Sequential variants of an antibody Fv against a Roadblock/LAMTOR2 domain-containing protein

The target was the Roadblock/LAMTOR2 domain-containing protein from Candidatus Marsarchaeota group 2.
Target sequence: MLSTEGVFPSATMYLMYRKVFKYAWIFNFKLSDLLKDIRGSLKSILDQHLKAVILIDRYGTQLASVSSIDLQRETLSKVSAVLYGSAERLGETLSRGSPRYIIIEYNNMVLCIVKTMSGKYVVVGVSDGYTQDIRSKLEGLSVKL
Starting antibody Fv, with heavy chain (HC) and light chain (LC) each numbered sequentially from its first residue: VH: QVQLVQSGAEVKKPGSSVKVSCKASGGTFRAHPVSWVRQAPGQGLEWMGWIVSIFDMTNYAQKFQGRVIITADESSNTAYMELNSLKSEDTAVYYCAKDGGYSPYDDDTPPIDASDIWGQGTMVTVSS VL: DIVLTQTPLSLPVSLGDQASISCRSSQSLLDSKGDNYLHWYLQKPGQSPKLLIYKASNRLSGVPDRFSGSGSGTDFTLKISRVEAEDLGVYFCSQTFNVDSITFGAGTKLELK

Co-folded model of the target and the binder:
């Protein structure tokens, strides 16, 4: 399995890459188009099990979110940011660094949280059950940001 | 509804610096570009740069590159513009302005990609 | 930089007249998705600019329907079907096609004869 480390730029690095390189297709890339593309990427990983994907910053502000189910997305975003921050503090206390991912299993629902490659954002996935595919999908998305 | 409130008028000497604040209320500007635009007396509008706080990203007009610094303080929901090495031709009203029309969860809201909310303006006078 | 040329620079009118303001861009403002990144603002004396029309033809919520925008690529027009007293002021076009160098037209002053 290919490592995603250092191969795939974040969205912030993509904007900076556009400024440094004078490629026609990168040169005309609008911020609003970038945000739409991010939402499209979230939408593309939804399936019959992965029902929602929310991209947030460390303060719980949503950059983009997609859902096929009814969710309190603003509240979920704020709480997930706090939860991830707490897990990082636990990892620091244990001298183990950042968590690789967080899984919370509820009755007929799984919450999965991963940090993006840039470290600036958090991806929150909601499924009807835990599978290795949910984590892999979120991690695949997380390396582009 | 987001409102932008700017700091008060300033009188500065040539060679000094000014830092104008722009506080948002009624919402956040983190996921939207916030631009700084100035207008000399009797003149048109001149874009200076923008910041997108959620990406930690700034962009400056070439004319102001090296003299302008645009920042944001997330805890106070405030953006700042600092202009260094002031000259008499920097006498102007300075506006902050926020882009609108993006919703993180609403596919049906088209982006505006233009500044729809403006601060009241801050007069900066540079004189001896 | 993309240069925006407005004509006329001054437009004297009587109340109730139709007014038409042109903005010409030195480069096309049309993207591959069919959006034109040309916007229209009104600035009244002592006030901040106010957005009227975004992306050539889209009226911002709360803007009266007597305002309309048209055009594509390099040539754009703002029309006011019947000028009212509150419409007087300076109209600017602006482009955000190039986010590295946002620019404005010089303005068109709409004023009474």
């Amino acid at each position: 399995m290919l490592s995603t480390e250092g191969v795939f730029p974040s969205a912030t690095m993509y904007l900076m890459y556009r400024k440094v390189f004078k490629y026609a297709w990168i040169f005309n890339f609008k911020l609003s188009d970038l945000l739409k593309d991010i939402r499209g990427s979230l939408k593309s990983i939804l399936d019959q099990h992965l029902k929602a994907v929310i991209l947030i910053d460390r303060y719980g502000t949503q950059l983009a979110s997609v859902s096929s189910i009814d969710l309190q997305r603003e509240t979920l975003s704020k709480v997930s940011a706090v939860l991830y921050g707490s897990a990082e503090r636990l990892g620091e206390t244990l001298s183990r660094g950042s968590p690789r991912y967080i899984i919370i299993e509820y009755n007929n629902m799984v919450l999965c949280i991963v940090k993006t490659m840039s470290g600036k954002y958090v991806v929150v996935g909601v499924s009807d059950g835990y599978t290795q595919d949910i984590r892999s999908k979120l991690e695949g998305l997380s390396v582009k940001l | 509804q987001v409102q932008l409130v700017q700091s008060g008028a300033e009188v500065k000497k040539p060679g000094s610096s000014v830092k104008v604040s722009c506080k948002a209320s009624g919402g956040t500007f983190r996921a939207h570009p916030v631009s700084w635009v100035r207008q000399a007396p009797g003149q048109g509008l001149e874009w200076m740069g923008w910041i997108v706080s959620i990406f930690d990203m700034t962009n400056y007009a070439q004319k102001f590159q090296g003299r302008v610094i645009i920042t944001a303080d997330e805890s106070s929901n405030t953006a700042y513009m600092e202009l260094n090495s002031l000259k008499s031709e920097d006498t102007a009203v300075y506006y902050c302005a926020k882009d609108g029309g993006y919703s993180p969860y609403d596919d049906d809201t088209p982006p505006i990609d233009a500044s729809d909310i403006w601060g009241q303006g801050t007069m900066v006078t540079v004189s001896s | 930089d993309i240069v925006l040329t407005q004509t006329p620079l001054s437009l004297p009118v009587s109340l109730g007249d139709q007014a038409s303001i042109s903005c010409r861009s030195s480069q096309s403002l049309l993207d591959s998705k069919g959006d034109n990144y040309l916007h229209w603002y009104l600035q009244k004396p002592g006030q901040s600019p106010k957005l009227l029309i975004y992306k050539a033809s889209n009226r911002l919520s709360g803007v009266p329907d007597r305002f309309s925008g048209s055009g594509s690529g390099t040539d754009f027009t703002l029309k006011i079907s019947r000028v009212e007293a509150e419409d007087l002021g300076v109209y600017f076009c602006s482009q955000t096609f190039n986010v590295d160098s946002i620019t404005f037209g010089a303005g068109t002053k709409l004023e009474l004869k």
All structures and binding outcomes described here were computed, and none was measured.

1. The first variant combined two mutations in CDR-H2, HC isoleucine 54 to asparagine and HC aspartate 56 to tryptophan. It was predicted to bind worse than the starting design, which remained the running best. Ile54 had packed against Asp57 and Leu63 of the target, and its backbone had hydrogen-bonded to the target's Tyr121. Asp56 had formed a salt bridge with the target's Lys120. Neither new side chain was placed reliably by the model, so their contacts remain unknown. Tryptophan carries no charge to pair with Lys120, which may have contributed, but the two mutations were not separated.

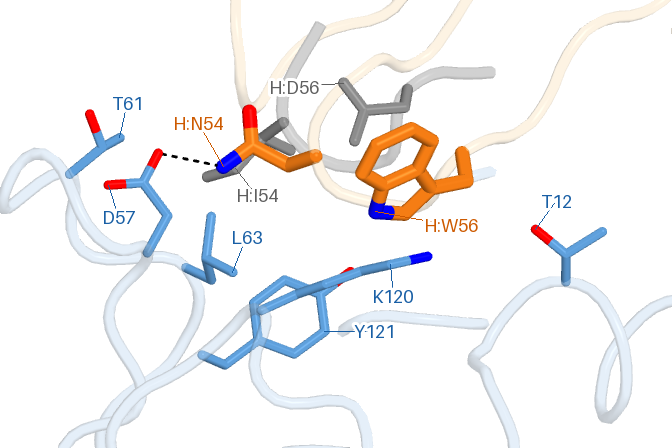
Close-up of HC isoleucine 54 to asparagine and HC aspartate 56 to tryptophan, with the old side chains in gray, the new ones in orange and target residues, including Asp57, Leu63, Lys120 and Tyr121, in blue. Only one of the repeated predictions is pictured each time, with dashes for its possible hydrogen bonds; the description keeps to bonds found in a majority of the models.

2. The second variant paired HC isoleucine 54 to lysine with HC asparagine 59 to arginine, both in CDR-H2. This pair, too, was predicted to impair binding, and the running best was unchanged. Ile54 again gave up its packing on the target's Asp57 and Leu63, whereas Asn59 had made no steady contact to lose. The modelled positions of Lys54 and Arg59 could not be trusted. A plausible reading is that a charged side chain suited the greasy surface of Leu63 poorly, although a harmful effect of Arg59 could not be excluded.

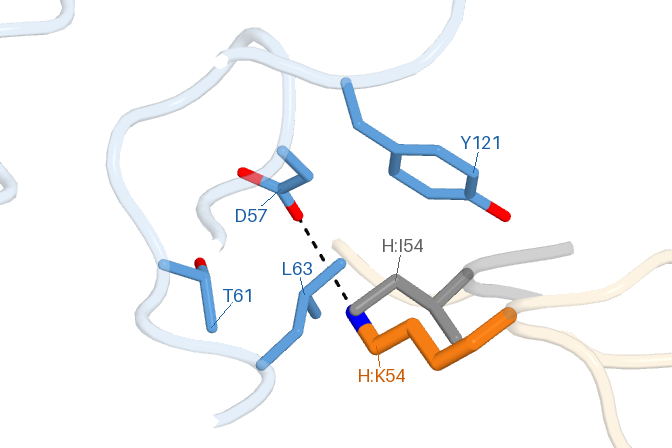
Close-up of HC isoleucine 54 to lysine, with the target's Asp57, Thr61, Leu63 and Tyr121.

3. The third variant carried a single mutation in CDR-H2, HC phenylalanine 55 to proline. It was predicted to bind worse, and the phenylalanine was kept. Phe55 had packed against five target residues: Leu31, Leu34, Leu35, Leu63 and Tyr121. This made it a broad hydrophobic contact of the heavy chain. No dependable position was obtained for Pro55. The likely cause was size, since proline is much smaller than phenylalanine and could cover less of this leucine-rich patch.

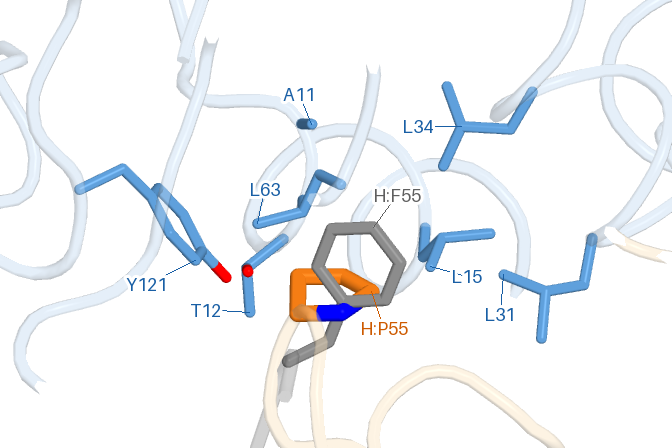
Close-up of HC phenylalanine 55 to proline, the variant laid onto the earlier design's pose, with target residues including Leu31, Leu34, Leu63 and Tyr121.

4. The fourth variant joined HC valine 52 to isoleucine, in CDR-H2, with LC lysine 33 to proline, in CDR-L1. The combination was predicted to impair binding and was not carried forward. Val52 had packed on the target's Leu31, while LC Lys33 had formed a salt bridge with the target's Asp33. The model did not settle either replacement with confidence. Proline has no charge with which to answer Asp33, so loss of the salt bridge may explain part of the result. The share owed to isoleucine was left open.

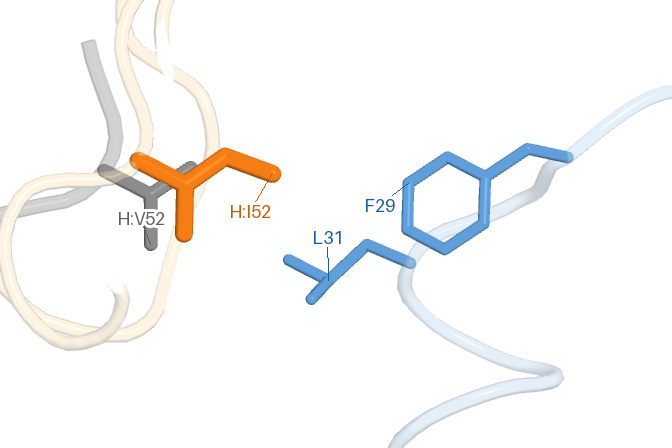
Close-up of HC valine 52 to isoleucine, with the target's Phe29 and Leu31.

5. The fifth variant changed HC threonine 58 to glutamine, near the end of CDR-H2. Binding was predicted to be about the same, and the running best stood. Neither Thr58 nor Gln58 held a steady contact with the target, which fits the absence of a clear effect. The only recorded difference lay elsewhere, where HC Tyr102 gained packing against the target's Lys36.

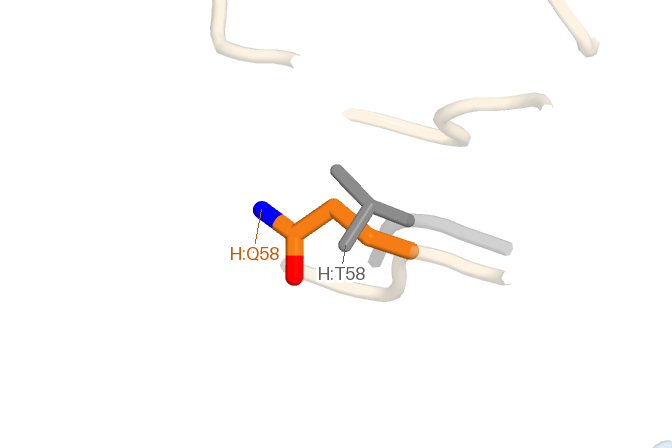
Close-up of HC threonine 58 to glutamine, where no target residue is close enough to be drawn.

6. The sixth variant replaced HC alanine 31 with arginine, in CDR-H1. This mutation was predicted to improve binding, and the variant became the running best. Ala31 had made only a marginal contact with the target's Leu35. The side chain of Arg31 instead hydrogen-bonded to the backbone of the target's Gln62. Nearby, HC Arg30 added packing on Asp57, to which it was already joined by a salt bridge, while Phe55 lost its packing on Tyr121. The gain probably came from a longer, polar side chain reaching a partner that alanine could not.

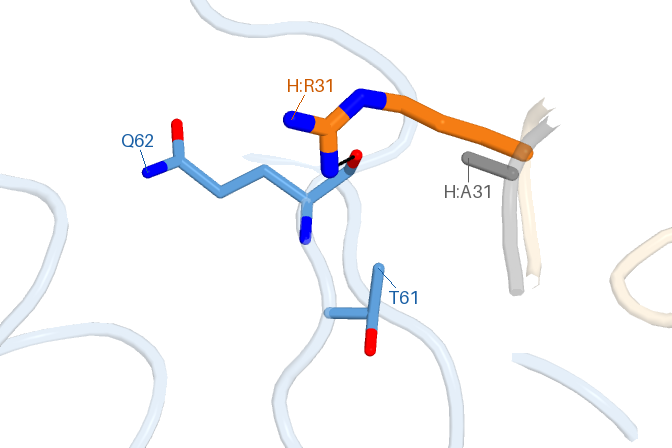
Close-up of HC alanine 31 to arginine, with the target's Thr61 and Gln62.

7. The seventh variant introduced two mutations in CDR-H3, HC tyrosine 102 to arginine and HC proline 104 to alanine. It was predicted to bind far worse than the running best and was dropped. Tyr102 had packed on the target's Leu31, Ser32 and Leu35. Pro104 had packed on Gln62 and Ala64, and its backbone had hydrogen-bonded to Arg39 and to the backbone of Ser65. Neither Arg102 nor Ala104 had a trustworthy modelled position. Exchanging an aromatic ring for a charged chain beside two leucines may have been costly, but the pair could not be divided.

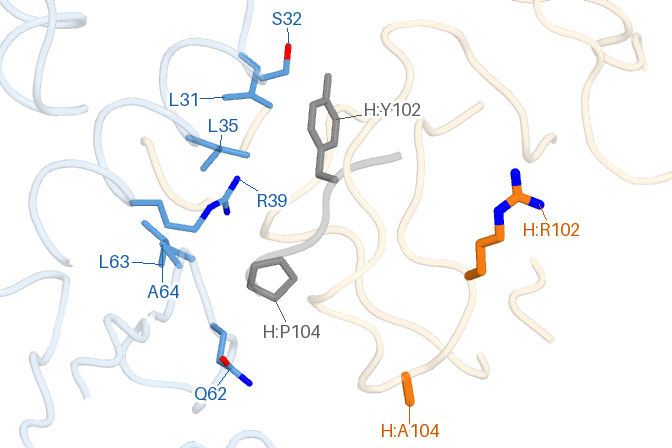
Close-up of HC proline 104 to alanine and HC tyrosine 102 to arginine, the variant laid onto the earlier design's pose, with target residues including Leu31, Leu35, Arg39, Gln62 and Ala64.

8. The eighth variant changed HC proline 111 to aspartate, in CDR-H3. It was predicted to bind better and became the new running best. Pro111 had packed on the target's Ser32. Asp111 kept that contact and added a salt bridge with the target's Lys36. The improvement is most simply attributed to this new pairing of opposite charges, which the uncharged proline could not offer.

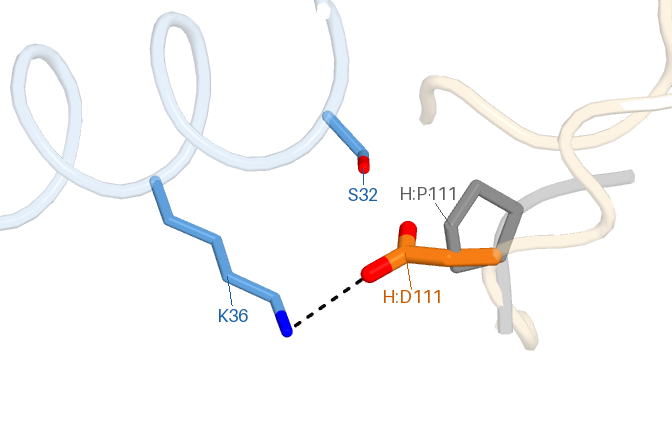
Close-up of HC proline 111 to aspartate, with the target's Ser32 and Lys36.

9. The ninth variant placed a leucine in each chain: HC proline 33 to leucine, in CDR-H1, and LC phenylalanine 97 to leucine, in CDR-L3. Together they were predicted to improve binding, and both were carried forward. The contacts did not explain why. Pro33 had packed on the target's Leu31, whereas Leu33 touched it only lightly. The backbone of LC residue 97 kept its hydrogen bond to Lys30 but lost the one to Asn28. Because the mutations were made together, the improvement cannot be assigned to either.

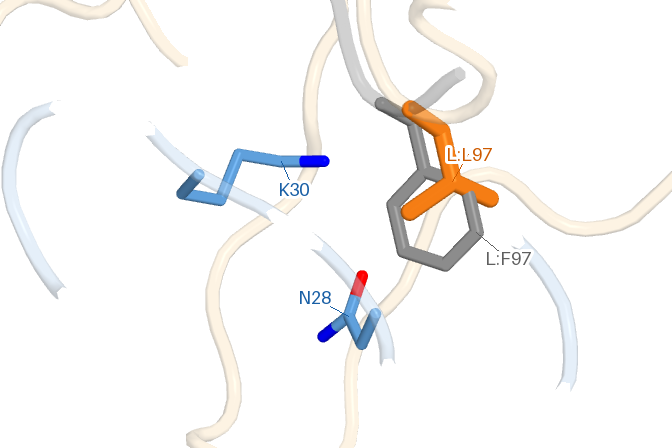
Close-up of LC phenylalanine 97 to leucine, with the target's Asn28 and Lys30.

10. The tenth variant shortened HC valine 52 to alanine, in CDR-H2. Binding was predicted to be worse, and valine was retained. Val52 had packed on the target's Leu31, but Ala52 made only slight contact with Phe29. Other contacts shifted as well. Tyr102 gained packing on Leu31 and Ser32 but lost Lys36 and its hydrogen bond to the backbone of Leu63, while Arg30 gained packing on Asp57 and Ile54 lost it. Alanine was probably too small to maintain the hydrophobic contact with Leu31.

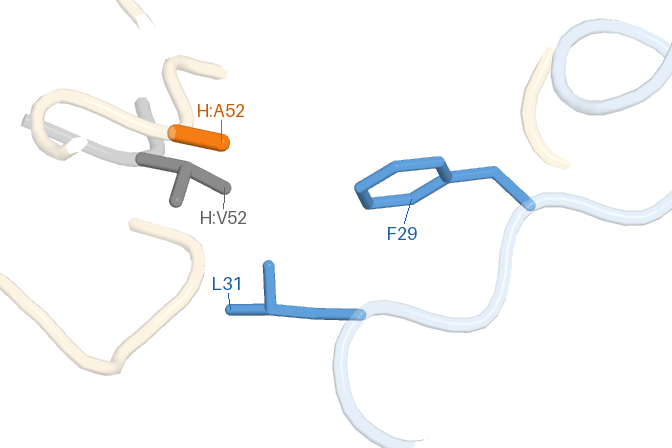
Close-up of HC valine 52 to alanine, with the target's Phe29 and Leu31.

11. The eleventh variant changed the same residue, HC valine 52 to proline. It was predicted to bind far worse, and the running best was again unchanged. The contact at stake was the packing of Val52 on the target's Leu31. The model offered no reliable placement for Pro52, so the contacts did not show why the predicted loss was so large.

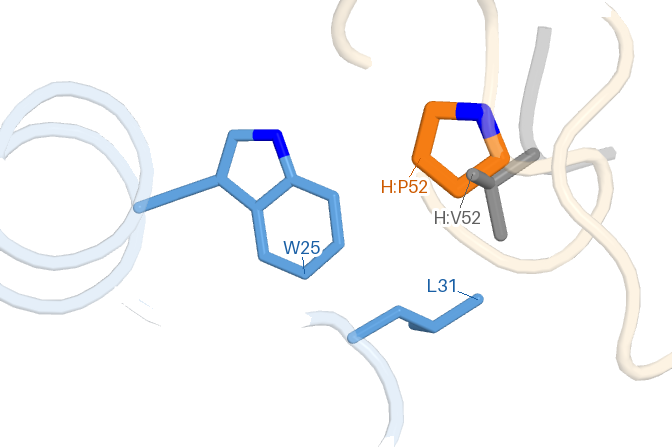
Close-up of HC valine 52 to proline, with the target's Trp25 and Leu31.

12. The twelfth variant returned to CDR-H1, with HC arginine 31 to methionine. This mutation was predicted to impair binding, so arginine stayed. The side chain of Arg31 had hydrogen-bonded to the backbone of the target's Gln62. Met31 lost that bond and made only light contacts with Leu31, Leu35, Thr61, Gln62 and Leu63. A hydrogen bond between the backbone of HC Pro104 and the target's Ser65 also disappeared. Methionine is long but lacks arginine's polar, charged end, which suggests that reach alone was not enough here.

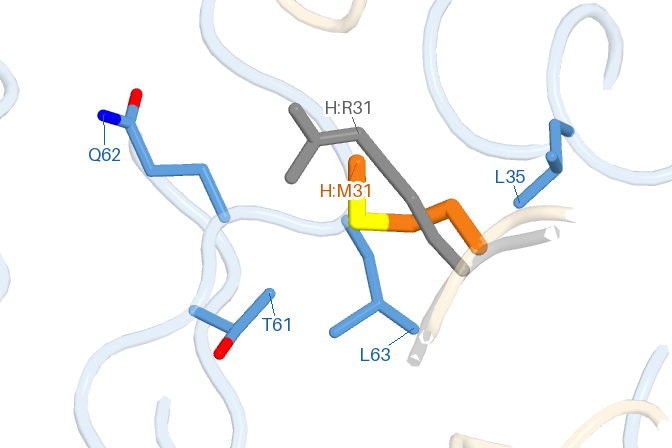
Close-up of HC arginine 31 to methionine, with the target's Leu35, Thr61, Gln62 and Leu63.

13. The thirteenth variant combined HC phenylalanine 55 to tryptophan, in CDR-H2, with HC tyrosine 102 to arginine, in CDR-H3. It was predicted to bind far worse and was rejected. In the running best, Phe55 packed on Leu15, Leu31, Leu34, Leu35, Ile38, Leu63 and Tyr121 of the target. Tyr102 packed on Leu35 and Lys36, and its side chain hydrogen-bonded to the backbone of Leu63. Neither replacement was confidently positioned. Arg102 would have brought a positive charge towards the target's Lys36, a possible source of repulsion, but the contribution of Trp55 remained unresolved.

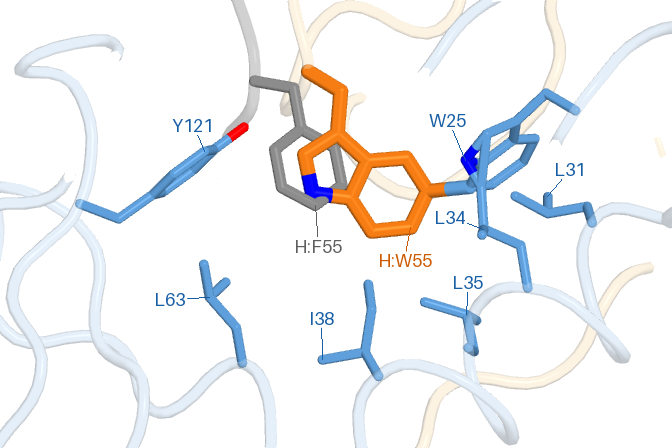
Close-up of HC phenylalanine 55 to tryptophan, with target residues including Leu31, Leu34, Leu35, Leu63 and Tyr121.

14. The fourteenth variant changed HC isoleucine 54 to glutamate, in CDR-H2. It was predicted to bind far worse, and isoleucine was kept. Ile54 had packed on the target's Asp57, Thr61 and Leu63, with its backbone hydrogen-bonded to Tyr121. The modelled position of Glu54 was too uncertain to interpret. As a single mutation, it gave clearer evidence against a charged residue here: glutamate probably suited Leu63 poorly and carried the same negative charge as Asp57.

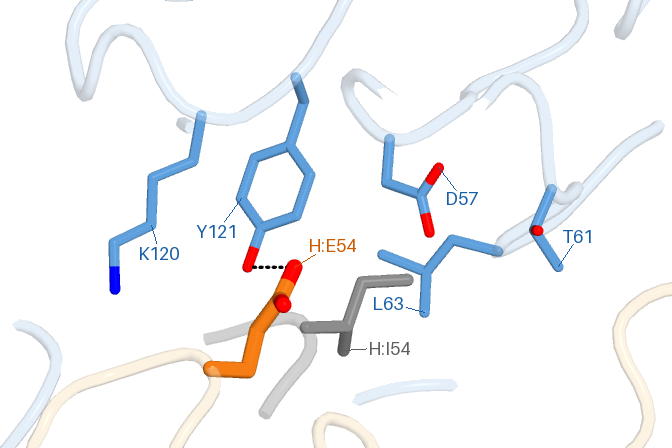
Close-up of HC isoleucine 54 to glutamate, with target residues including Asp57, Thr61, Leu63 and Lys120.

15. The fifteenth variant replaced HC phenylalanine 55 with leucine, in CDR-H2. It was predicted to bind about as well as the running best, which was therefore left in place. The broad packing of Phe55 gave way to light contacts between Leu55 and Leu15, Leu31, Leu34, Leu63, Lys120 and Tyr121. In the light chain, Val99 gained packing on the target's Phe29. Leucine is smaller than phenylalanine but still hydrophobic, which may be why little was lost.

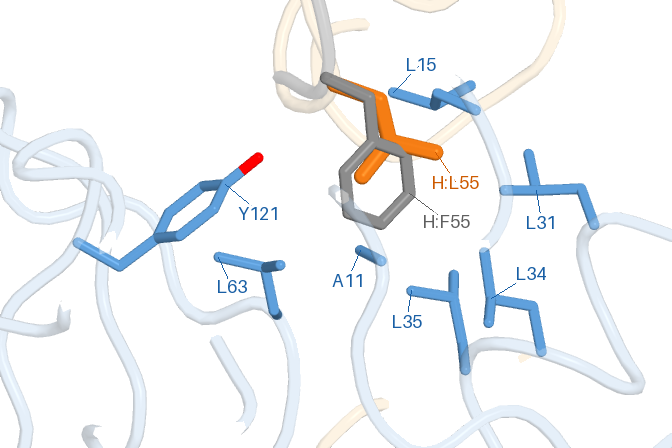
Close-up of HC phenylalanine 55 to leucine, with target residues including Leu15, Leu31, Leu34, Leu63 and Tyr121.

16. The sixteenth variant paired HC phenylalanine 55 to methionine, in CDR-H2, with HC aspartate 107 to tryptophan, in CDR-H3. It was predicted to bind far worse, and neither mutation was accepted. Phe55 had covered the hydrophobic patch from Leu15 to Tyr121, while Asp107 had formed salt bridges with the target's Arg39 and Lys43. The model gave no clear placement for either new residue. Replacing Asp107 removed a negative charge from beside two positive ones, a likely cost, although Met55 may also have contributed.

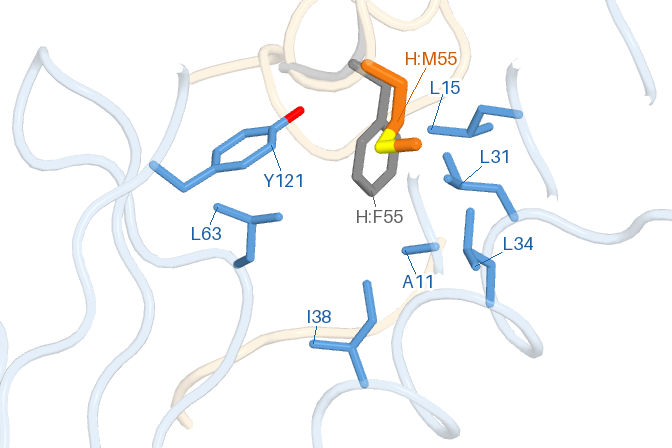
Close-up of HC phenylalanine 55 to methionine, the variant laid onto the earlier design's pose, with target residues including Leu31, Leu34, Ile38, Leu63 and Tyr121.

The overall best was the variant from the ninth trial, which was predicted to bind far better than the starting design. It carried HC arginine 31, leucine 33 and aspartate 111, together with LC leucine 97. Its modelled interface was held with moderate confidence.
Final design, HC and LC: VH: QVQLVQSGAEVKKPGSSVKVSCKASGGTFRRHLVSWVRQAPGQGLEWMGWIVSIFDMTNYAQKFQGRVIITADESSNTAYMELNSLKSEDTAVYYCAKDGGYSPYDDDTPDIDASDIWGQGTMVTVSS VL: DIVLTQTPLSLPVSLGDQASISCRSSQSLLDSKGDNYLHWYLQKPGQSPKLLIYKASNRLSGVPDRFSGSGSGTDFTLKISRVEAEDLGVYFCSQTLNVDSITFGAGTKLELK

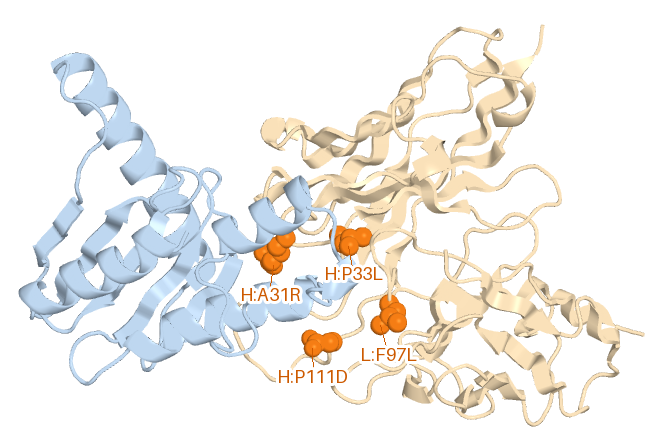
The whole final complex, with the target in pale blue, the binder in pale orange and the side chains that differ from the start shown as orange spheres.

Taken together, the predictions favored a binder that covered the target's hydrophobic patch and matched the charges around it. In CDR-H2, position 54 called for a hydrophobic side chain: isoleucine outlasted asparagine, lysine and glutamate, although only glutamate was tested alone. Position 55 called for a bulky hydrophobic residue. Phenylalanine and leucine were predicted to be nearly equal and proline worse, while tryptophan and methionine were tried only alongside other mutations. At position 52, valine was favored over alanine and proline, with isoleucine unresolved. Position 58 tolerated glutamine.

Around this patch, the target's charged residues favored opposite charges on the binder. HC Asp111 facing Lys36 was the clearest case. HC Asp56 facing Lys120, HC Asp107 facing Arg39 and Lys43, and LC Lys33 facing Asp33 were supported only by paired mutations. HC position 31 favored arginine, whose side chain reached the backbone of Gln62, over alanine or methionine. HC Tyr102 also appeared worth keeping, since both variants with arginine there were predicted to be far worse, though each carried a second mutation. The leucines at HC 33 and LC 97 were favored as a pair, for reasons the contacts left unclear. The changes to avoid, on these predictions, were charged residues at HC 54, proline at HC 52 or 55, and the loss of charges already paired with the target.